# Designing a minibinder against a Deinococcus DinB-like protein

The target is a DinB-like domain-containing protein from Deinococcus, possibly a single domain of it.

Target sequence: MTGEDLALLLDESARDDEASLGAALHRAEGQVPPRVAWLVTHLSVVKREYWTALHAVLDTPLPAPELNLSALCEWEGRTVRTLSAAQLEQTLSHAGRTLTVAALLRLNARHTVWHAGQIAALSNGPRWA

Its site is mostly helical, with nonpolar residues such as Trp38 and Trp114 among charged ones such as Glu12, Arg35 and Arg110. The binder has 66 residues and three helices.

Starting binder: SERDELSSEAIRNFRAFFRKFARISDDLTDEEIDLALERFLKFLESDDDDFFFFLDADELFFFLLF

Computed backbone of the complex, before any changes:
Amino acid sequence: MTGEDLALLLDESARDDEASLGAALHRAEGQVPPRVAWLVTHLSVVKREYWTALHAVLDTPLPAPELNLSALCEWEGRTVRTLSAAQLEQTLSHAGRTLTVAALLRLNARHTVWHAGQIAALSNGPRWA
Amino acid sequence: SERDELSSEAIRNFRAFFRKFARISDDLTDEEIDLALERFLKFLESDDDDFFFFLDADELFFFLLF
């Protein structure tokens, strides 16, 4: 799996179609329920933890602290594209487990889709009525 | 009813997101994917009183996936 392949997964998780974080947040447009706001904050925190872990192993850039979640997702896609095959094969410890850089970035994308689905459900559930 | 209609829309939205989740999680076993589906469906059934407790369990779920 290449940096471009992983960047495409991140783009698909964030904004490329109706099953994305961007689409889910668009549905929550207007009054954002506290649960959606919490999930947005949670996603930003977890993504920054991933890049902190990658920085420690690869000396990759850290995202600017002022980026909102949308800008952070865009920054991630650009940054992943700069990673070499050798860097993607390196290993790190995350949450007490050893995984490759590529595996961590795949986890990033599926974690985004997971919470995007929850945000979409909260936007269409009885609480919005 | 309105609740049934909203539940049907939520299921349709869920399918698209879960299908993408499963596609980008081809390193997971069928059992792990089934567990993810079960937890997502339980999230859809949760109410306001359980929300923060469910989020803690959801983080533990992702911790267990790795």
């Amino acid at each position: 799996m290449t940096g471009e392949d992983l960047a495409l997964l991140l783009d698909e998780s964030a904004r490329d179609d109706e099953a994305s974080l961007g689409a889910a947040l668009h549905r929550a447009e207007g009054q954002v329920p506290p649960r959606v706001a919490w999930l947005v904050t949670h996603l930003s925190v977890v993504k920054r933890e991933y890049w902190t872990a990658l920085h420690a192993v690869l000396d990759t850039p850290l995202p600017a602290p002022e980026l909102n979640l949308s800008a952070l997702c865009e920054w991630e896609g650009r940054t992943v594209r700069t990673l070499s095959a050798a860097q993607l094969e390196q290993t790190l410890s995350h949450a007490g487990r050893t995984l490759t850089v590529a595996a961590l970035l795949r986890l990033n994308a599926r974690h985004t889709v997971w919470h995007a689905g929850q945000i979409a459900a909260l936007s269409n559930g009885p609480r919005w009525a | 009813s309105e609740r049934d209609e909203l539940s049907s829309e939520a299921i349709r939205n869920f399918r698209a997101f879960f299908r993408k989740f499963a596609r980008i999680s081809d390193d997971l076993t069928d059992e792990e994917i089934d567990l993810a589906l079960e937890r997502f469906l339980k999230f859809l059934e949760s109410d306001d009183d359980d929300f923060f407790f469910f989020l803690d369990a959801d983080e533990l779920f992702f911790f267990l996936l790795f």

All structures and outcomes here are computed, and no experiment supports them. Each mutant edits the binder and is compared with the working design, the best so far.

## Helix 3 and the tail

Problem: What happens with glutamate in place of Asp58, in helix 3?

Solution: The mutant scores level with the working design and is set aside. Both acids touch and hydrogen-bond to target Trp114. The longer glutamate also bonds to target Gln118, without evident benefit.

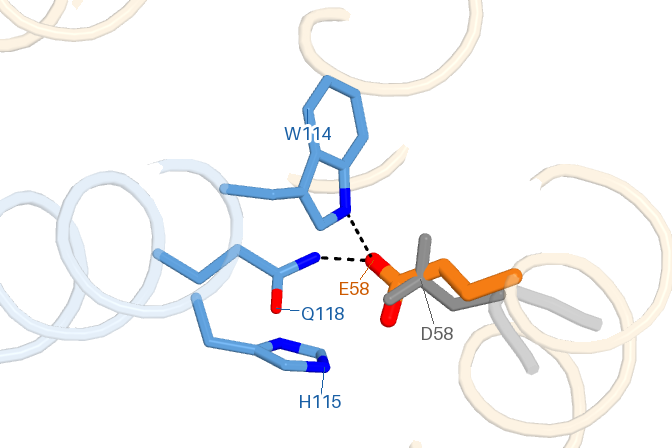
Glutamate in place of Asp58 by target Trp114, His115 and Gln118, with the old side chain gray, the new orange and target residues blue. Dashes in these pictures mark polar contacts in a single prediction; the description keeps to bonds found in a majority of the models.

Problem: What about glutamate in place of Phe51, in the same helix?

Solution: Predicted affinity holds steady, and Phe51 stays. Its ring lies against target Arg35, whereas glutamate finds no lasting partner despite its complementary charge. That contact seems dispensable.

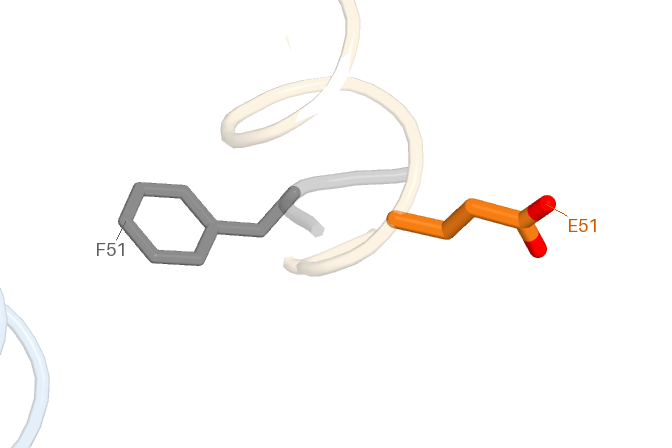
Glutamate in place of Phe51, with no target residue near enough to draw.

Problem: How does leucine fare in place of Phe66, at the tail's tip?

Solution: It is predicted to be harmless, but is not adopted. The ring rests on target Arg110, while leucine only grazes target Arg97, suggesting that the tip contributes little.

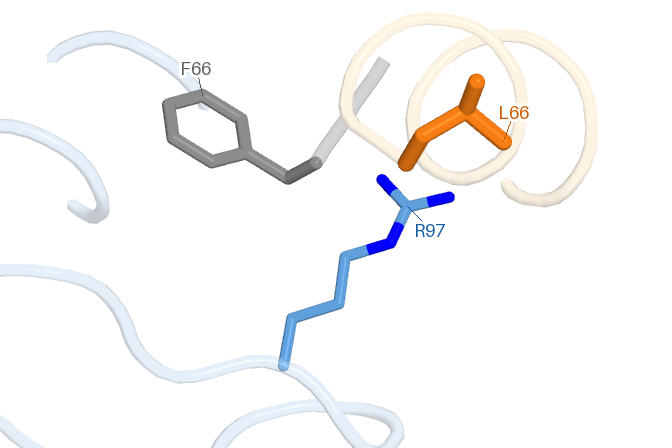
Leucine in place of Phe66, near target Arg97.

## Helix 1 and the following loop

Problem: What follows from leucine in place of Arg23, in helix 1?

Solution: The prediction hardly moves, and Arg23 remains. Leucine gives up the salt bridge to target Glu12 and makes no steady contact, so this design apparently tolerates losing the charge pair.

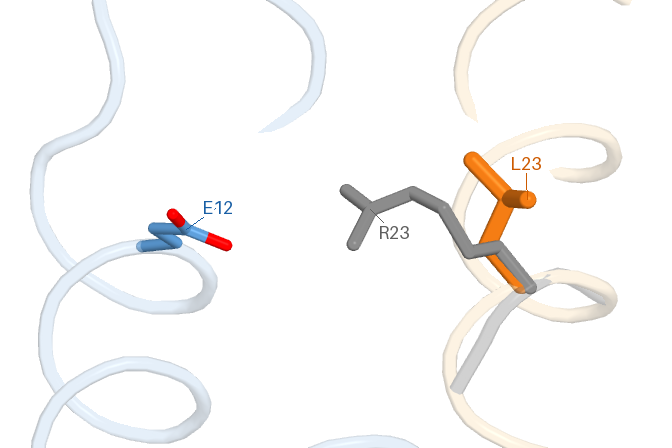
Leucine in place of Arg23, by target Glu12.

Problem: And glutamine in place of Leu28, in the loop?

Solution: The mutant scores far below the working design. Leucine sits against target Arg110, but with glutamine the binder cannot be placed reliably. The nonpolar side chain may support the loop, the interface or both.

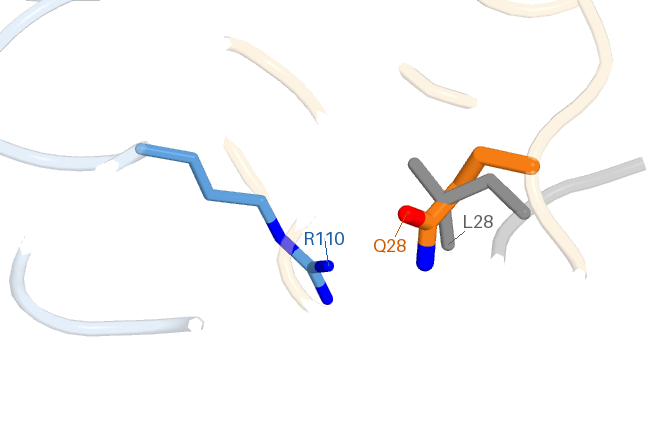
Glutamine in place of Leu28, overlaid on the earlier pose by target Arg110.

## Helix 2

Problem: What does leucine do in place of Phe43?

Solution: Predicted affinity decreases. Phenylalanine spans target Gln118 and Leu122, whereas leucine reaches only Gln118. Being hydrophobic is probably not enough without the ring's reach.

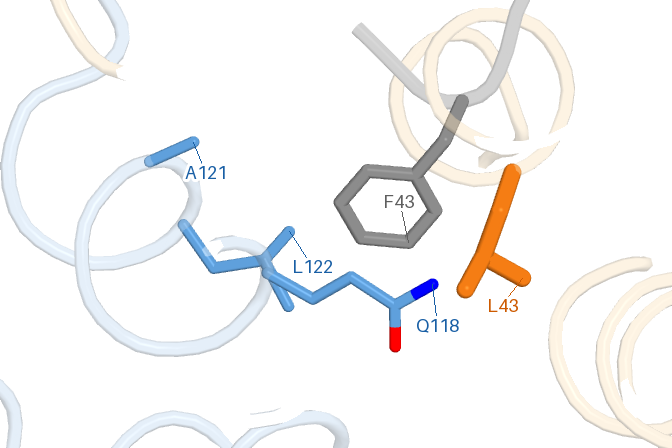
Leucine in place of Phe43, with target Gln118, Ala121 and Leu122.

Problem: What of tyrosine in place of Phe40, together with threonine in place of Asp47 in the next loop?

Solution: The pair comes out behind in the prediction. Phe40 meets target Trp114, Gly117 and Gln118, but tyrosine keeps only Trp114. Threonine loses the backbone hydrogen bond to target Arg35. The binder also shifts, breaking salt bridges to target Arg106 and Arg110. Neither edit can be blamed alone.

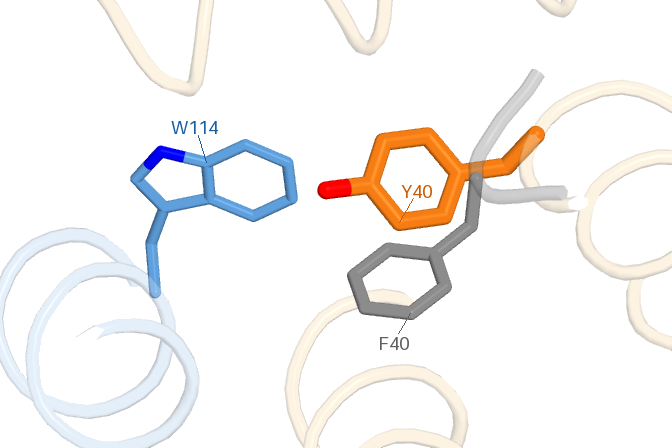
Tyrosine in place of Phe40, beside target Trp114.

Problem: How about leucine in place of Arg39?

Solution: The two designs score about alike, so Arg39 stays. Either side chain leans on target Trp114, which suggests that the contact relies on carbon atoms more than charge.

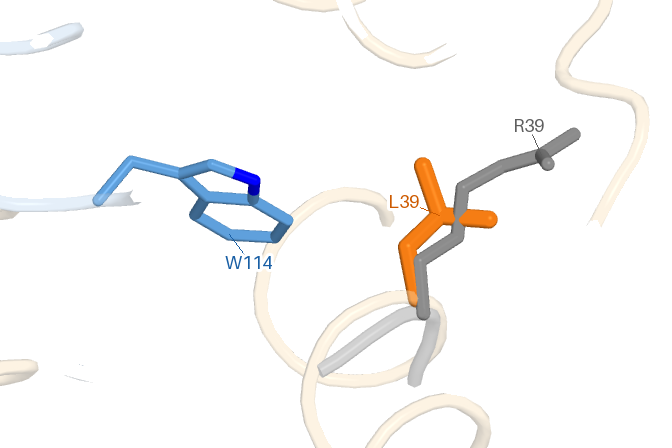
Leucine in place of Arg39, beside target Trp114.

## Helix 1 at the target's alanines

Problem: What happens with tyrosine in place of Phe17?

Solution: The edit is predicted to be helpful and enters the working design. The ring retains its contacts with target Ala19, Ser20, Ala24, Ala116, Gly117 and Ala120, and adds Val113. New hydrogen bonds reach the backbone of target Ser20 and Ala24. These small residues plausibly leave room for a ring while exposing backbone to its hydroxyl.

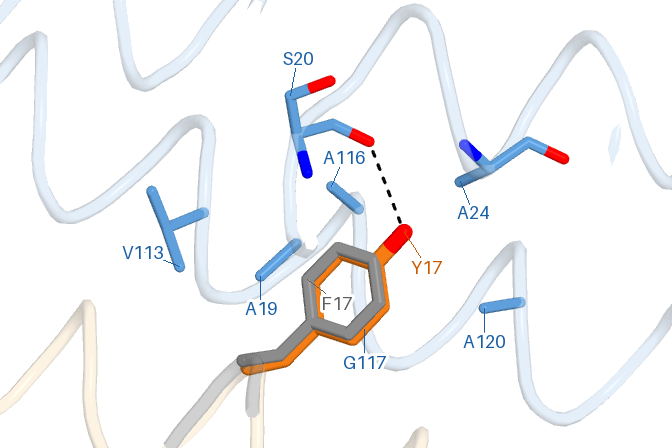
Tyrosine in place of Phe17, among target Ala19, Ser20, Ala24, Val113, Ala116, Gly117 and Ala120.

## Where helices 2 and 3 meet

Problem: What comes of asparagine in place of Phe43, with valine in place of Asp56 in helix 3?

Solution: This mutant scores below the working design. Phe43 now covers target Gln118, Ala121 and Leu122, while asparagine only brushes Arg35, Trp114 and Gln118, and the pose moves. Position 56 has no steady contact either way. The lost ring is the likelier cause, though it is not isolated.

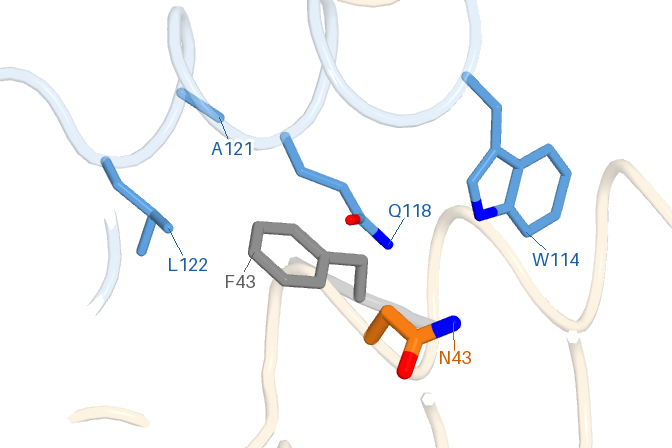
Asparagine in place of Phe43, with target Trp114, Gln118, Ala121 and Leu122.

Problem: And asparagine in place of Phe43, with aspartate in place of Leu60 in helix 3?

Solution: Predicted affinity decreases sharply. Asparagine holds no steady target contact, and binder Phe14 leaves target Gly117 and Ala121. Neither residue at position 60 engages the target, so contacts do not explain any extra cost there. Aspartate might unsettle the binder's own helix.

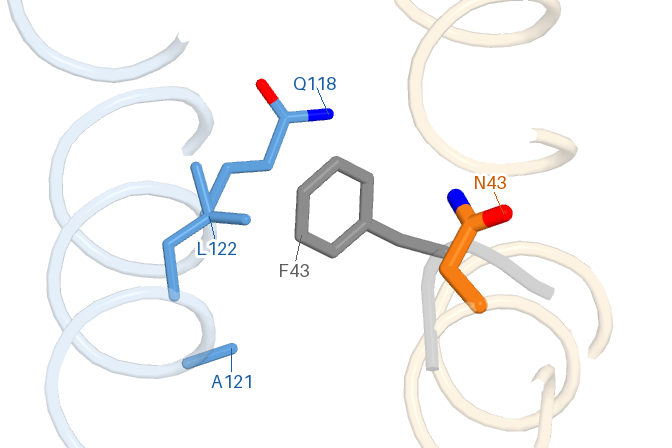
Asparagine in place of Phe43, with target Gln118, Ala121 and Leu122.

Problem: What about asparagine in place of Phe43, with alanine in place of Ser46 in the loop?

Solution: The combination is predicted to be harmful. Asparagine merely skims target Gln118, and alanine loses serine's backbone hydrogen bond to target Arg127. Every mutant lacking Phe43 has fallen behind, consistent with a need for its large nonpolar surface.

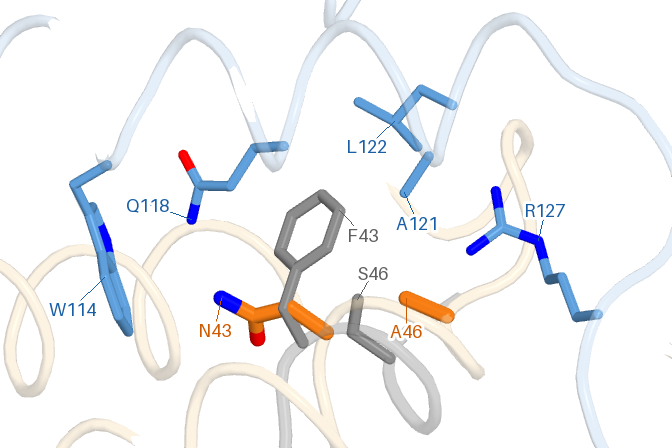
Asparagine in place of Phe43 and alanine in place of Ser46, with target Trp114, Gln118, Ala121, Leu122 and Arg127.

Problem: How does alanine in place of Ser46 fare with glutamate in place of Phe53, in helix 3?

Solution: The mutant comes out ahead in the prediction, and both edits are carried forward. Alanine trades the bond to target Arg127 for a faint touch on Trp128, and position 53 has no steady partner before or after. Elsewhere, binder Asp48 gains a backbone hydrogen bond to target Arg35, and binder Glu59 meets target His111. The benefit seems indirect and cannot be assigned to either edit.

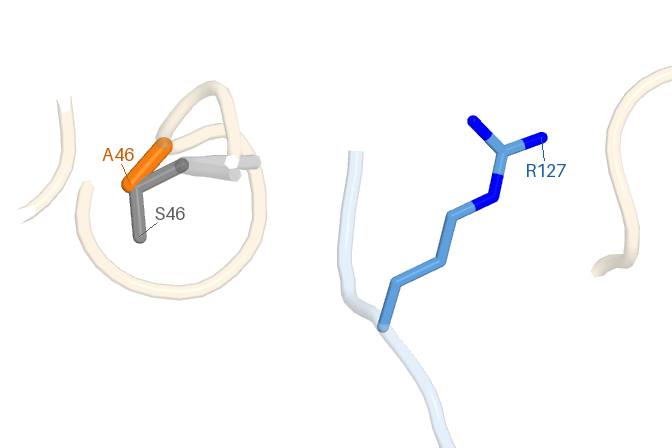
Alanine in place of Ser46, near target Arg127.

## The tail and its neighbors

Problem: What does serine do in place of Leu65, in the tail?

Solution: Predicted affinity increases, and serine joins the working design. Leucine hardly reaches target Arg97, whereas serine settles against target Val46. Binder Phe63 gains contacts with target Arg110 and Trp114, plus a backbone hydrogen bond to Tyr50. The smaller residue may let this whole segment reseat, outweighing a lost salt bridge to target Arg106.

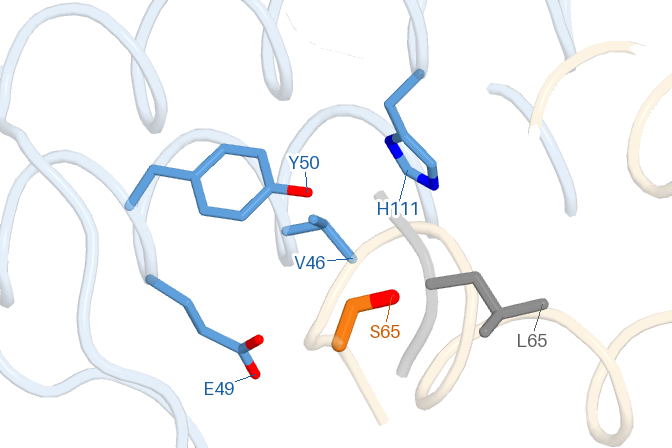
Serine in place of Leu65, with target Val46, Glu49, Tyr50 and His111.

Problem: What follows from methionine in place of Leu44 in helix 2, with leucine in place of Phe63 in helix 3?

Solution: The pair comes out far behind in the prediction. Methionine firms up a marginal contact with target Ala121. Phe63, however, nestles among target Leu107, Arg110, His111 and Trp114, while leucine just grazes Arg97 and Leu107 and loses the Tyr50 bond. Vacating that pocket probably matters, though methionine may contribute.

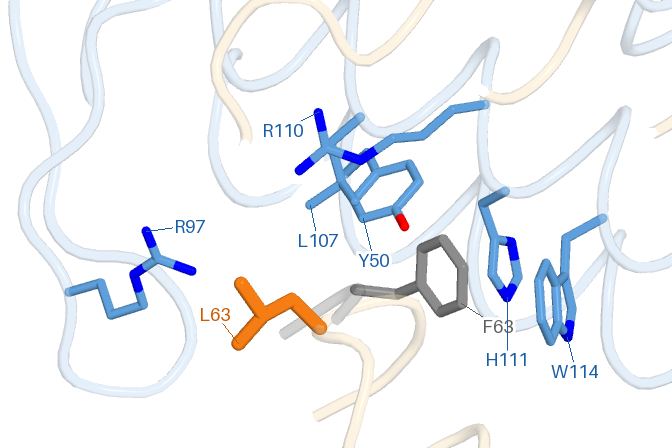
Leucine in place of Phe63, with target Tyr50, Arg97, Leu107, Arg110, His111 and Trp114.

## Polar positions on helix 1

Problem: How does valine fare in place of Asn13?

Solution: It scores below the working design. Asparagine lightly touches target Ala120 and Asn124, and valine just as lightly touches Arg27 and Ala120. Such faint contacts do not explain the decline, although valine's branched shape generally suits helices poorly.

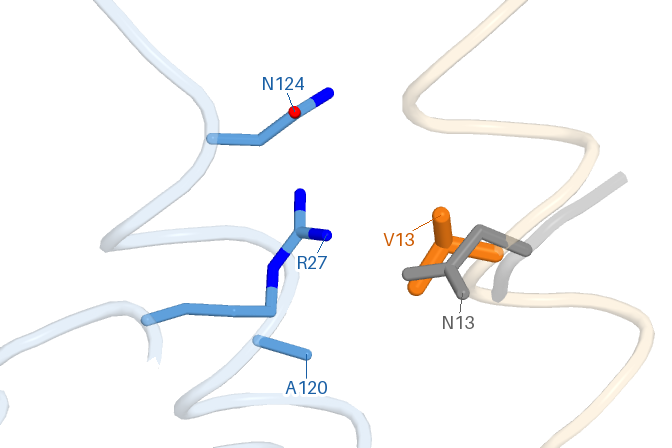
Valine in place of Asn13, near target Arg27, Ala120 and Asn124.

Problem: And lysine in place of Arg23?

Solution: The edit is predicted to be harmful. Lysine keeps the charge, yet the salt bridge to target Glu12 fades to a glancing contact. Since leucine lost that bridge harmlessly in an earlier design, the bridge alone is an uncertain explanation.

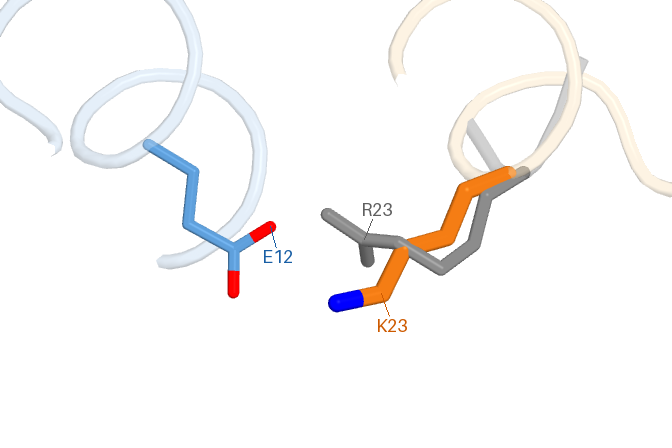
Lysine in place of Arg23, by target Glu12.

## The end of helix 3

Problem: What happens with isoleucine in place of Phe63?

Solution: Predicted affinity decreases. Isoleucine abandons the ring's pocket and the bond to target Tyr50, only brushing target Ala95 and Arg97. Binder Leu64 also lets go of target His94 and Arg97. This lone edit supports the inference that an aliphatic side chain cannot stand in for the ring.

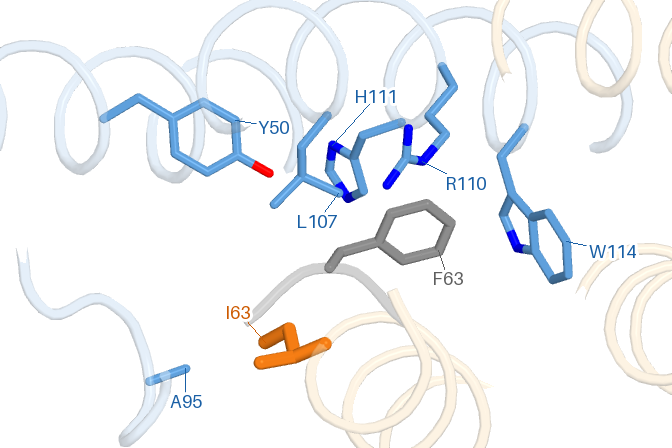
Isoleucine in place of Phe63, with target Tyr50, Ala95, Leu107, Arg110, His111 and Trp114.

## What the target wants

The best design carries tyrosine in place of Phe17, alanine in place of Ser46, glutamate in place of Phe53 and serine in place of Leu65. It scores far above the start, with a confidently predicted interface.

Final binder: SERDELSSEAIRNFRAYFRKFARISDDLTDEEIDLALERFLKFLEADDDDFFEFLDADELFFFLSF

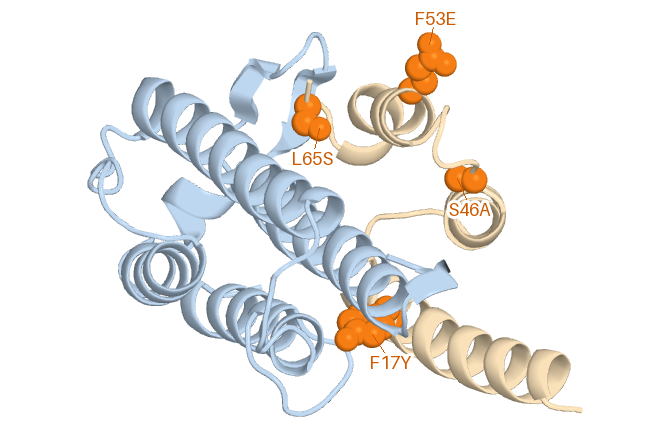
The final complex, with the target pale blue, the binder pale orange and side chains changed from the start as orange spheres.

The predictions favor aromatic rings along the target helix running from Arg106 to Asn124. Binder Tyr17 lies over its small residues and bonds to the backbone of target Ala24. Binder Phe43 spans target Gln118 and Leu122, and binder Phe63 sits between target Leu107 and Trp114. They also favor nonpolar Leu28 against target Arg110, small Ser65 by target Val46, and Ala46 paired with Glu53.

Binder positions 39, 51, 58 and 66 tolerated the substitutions tried. The predictions argue against smaller side chains at 43 or 63, glutamine at 28, valine at 13, lysine at 23, and tyrosine at 40 combined with threonine at 47.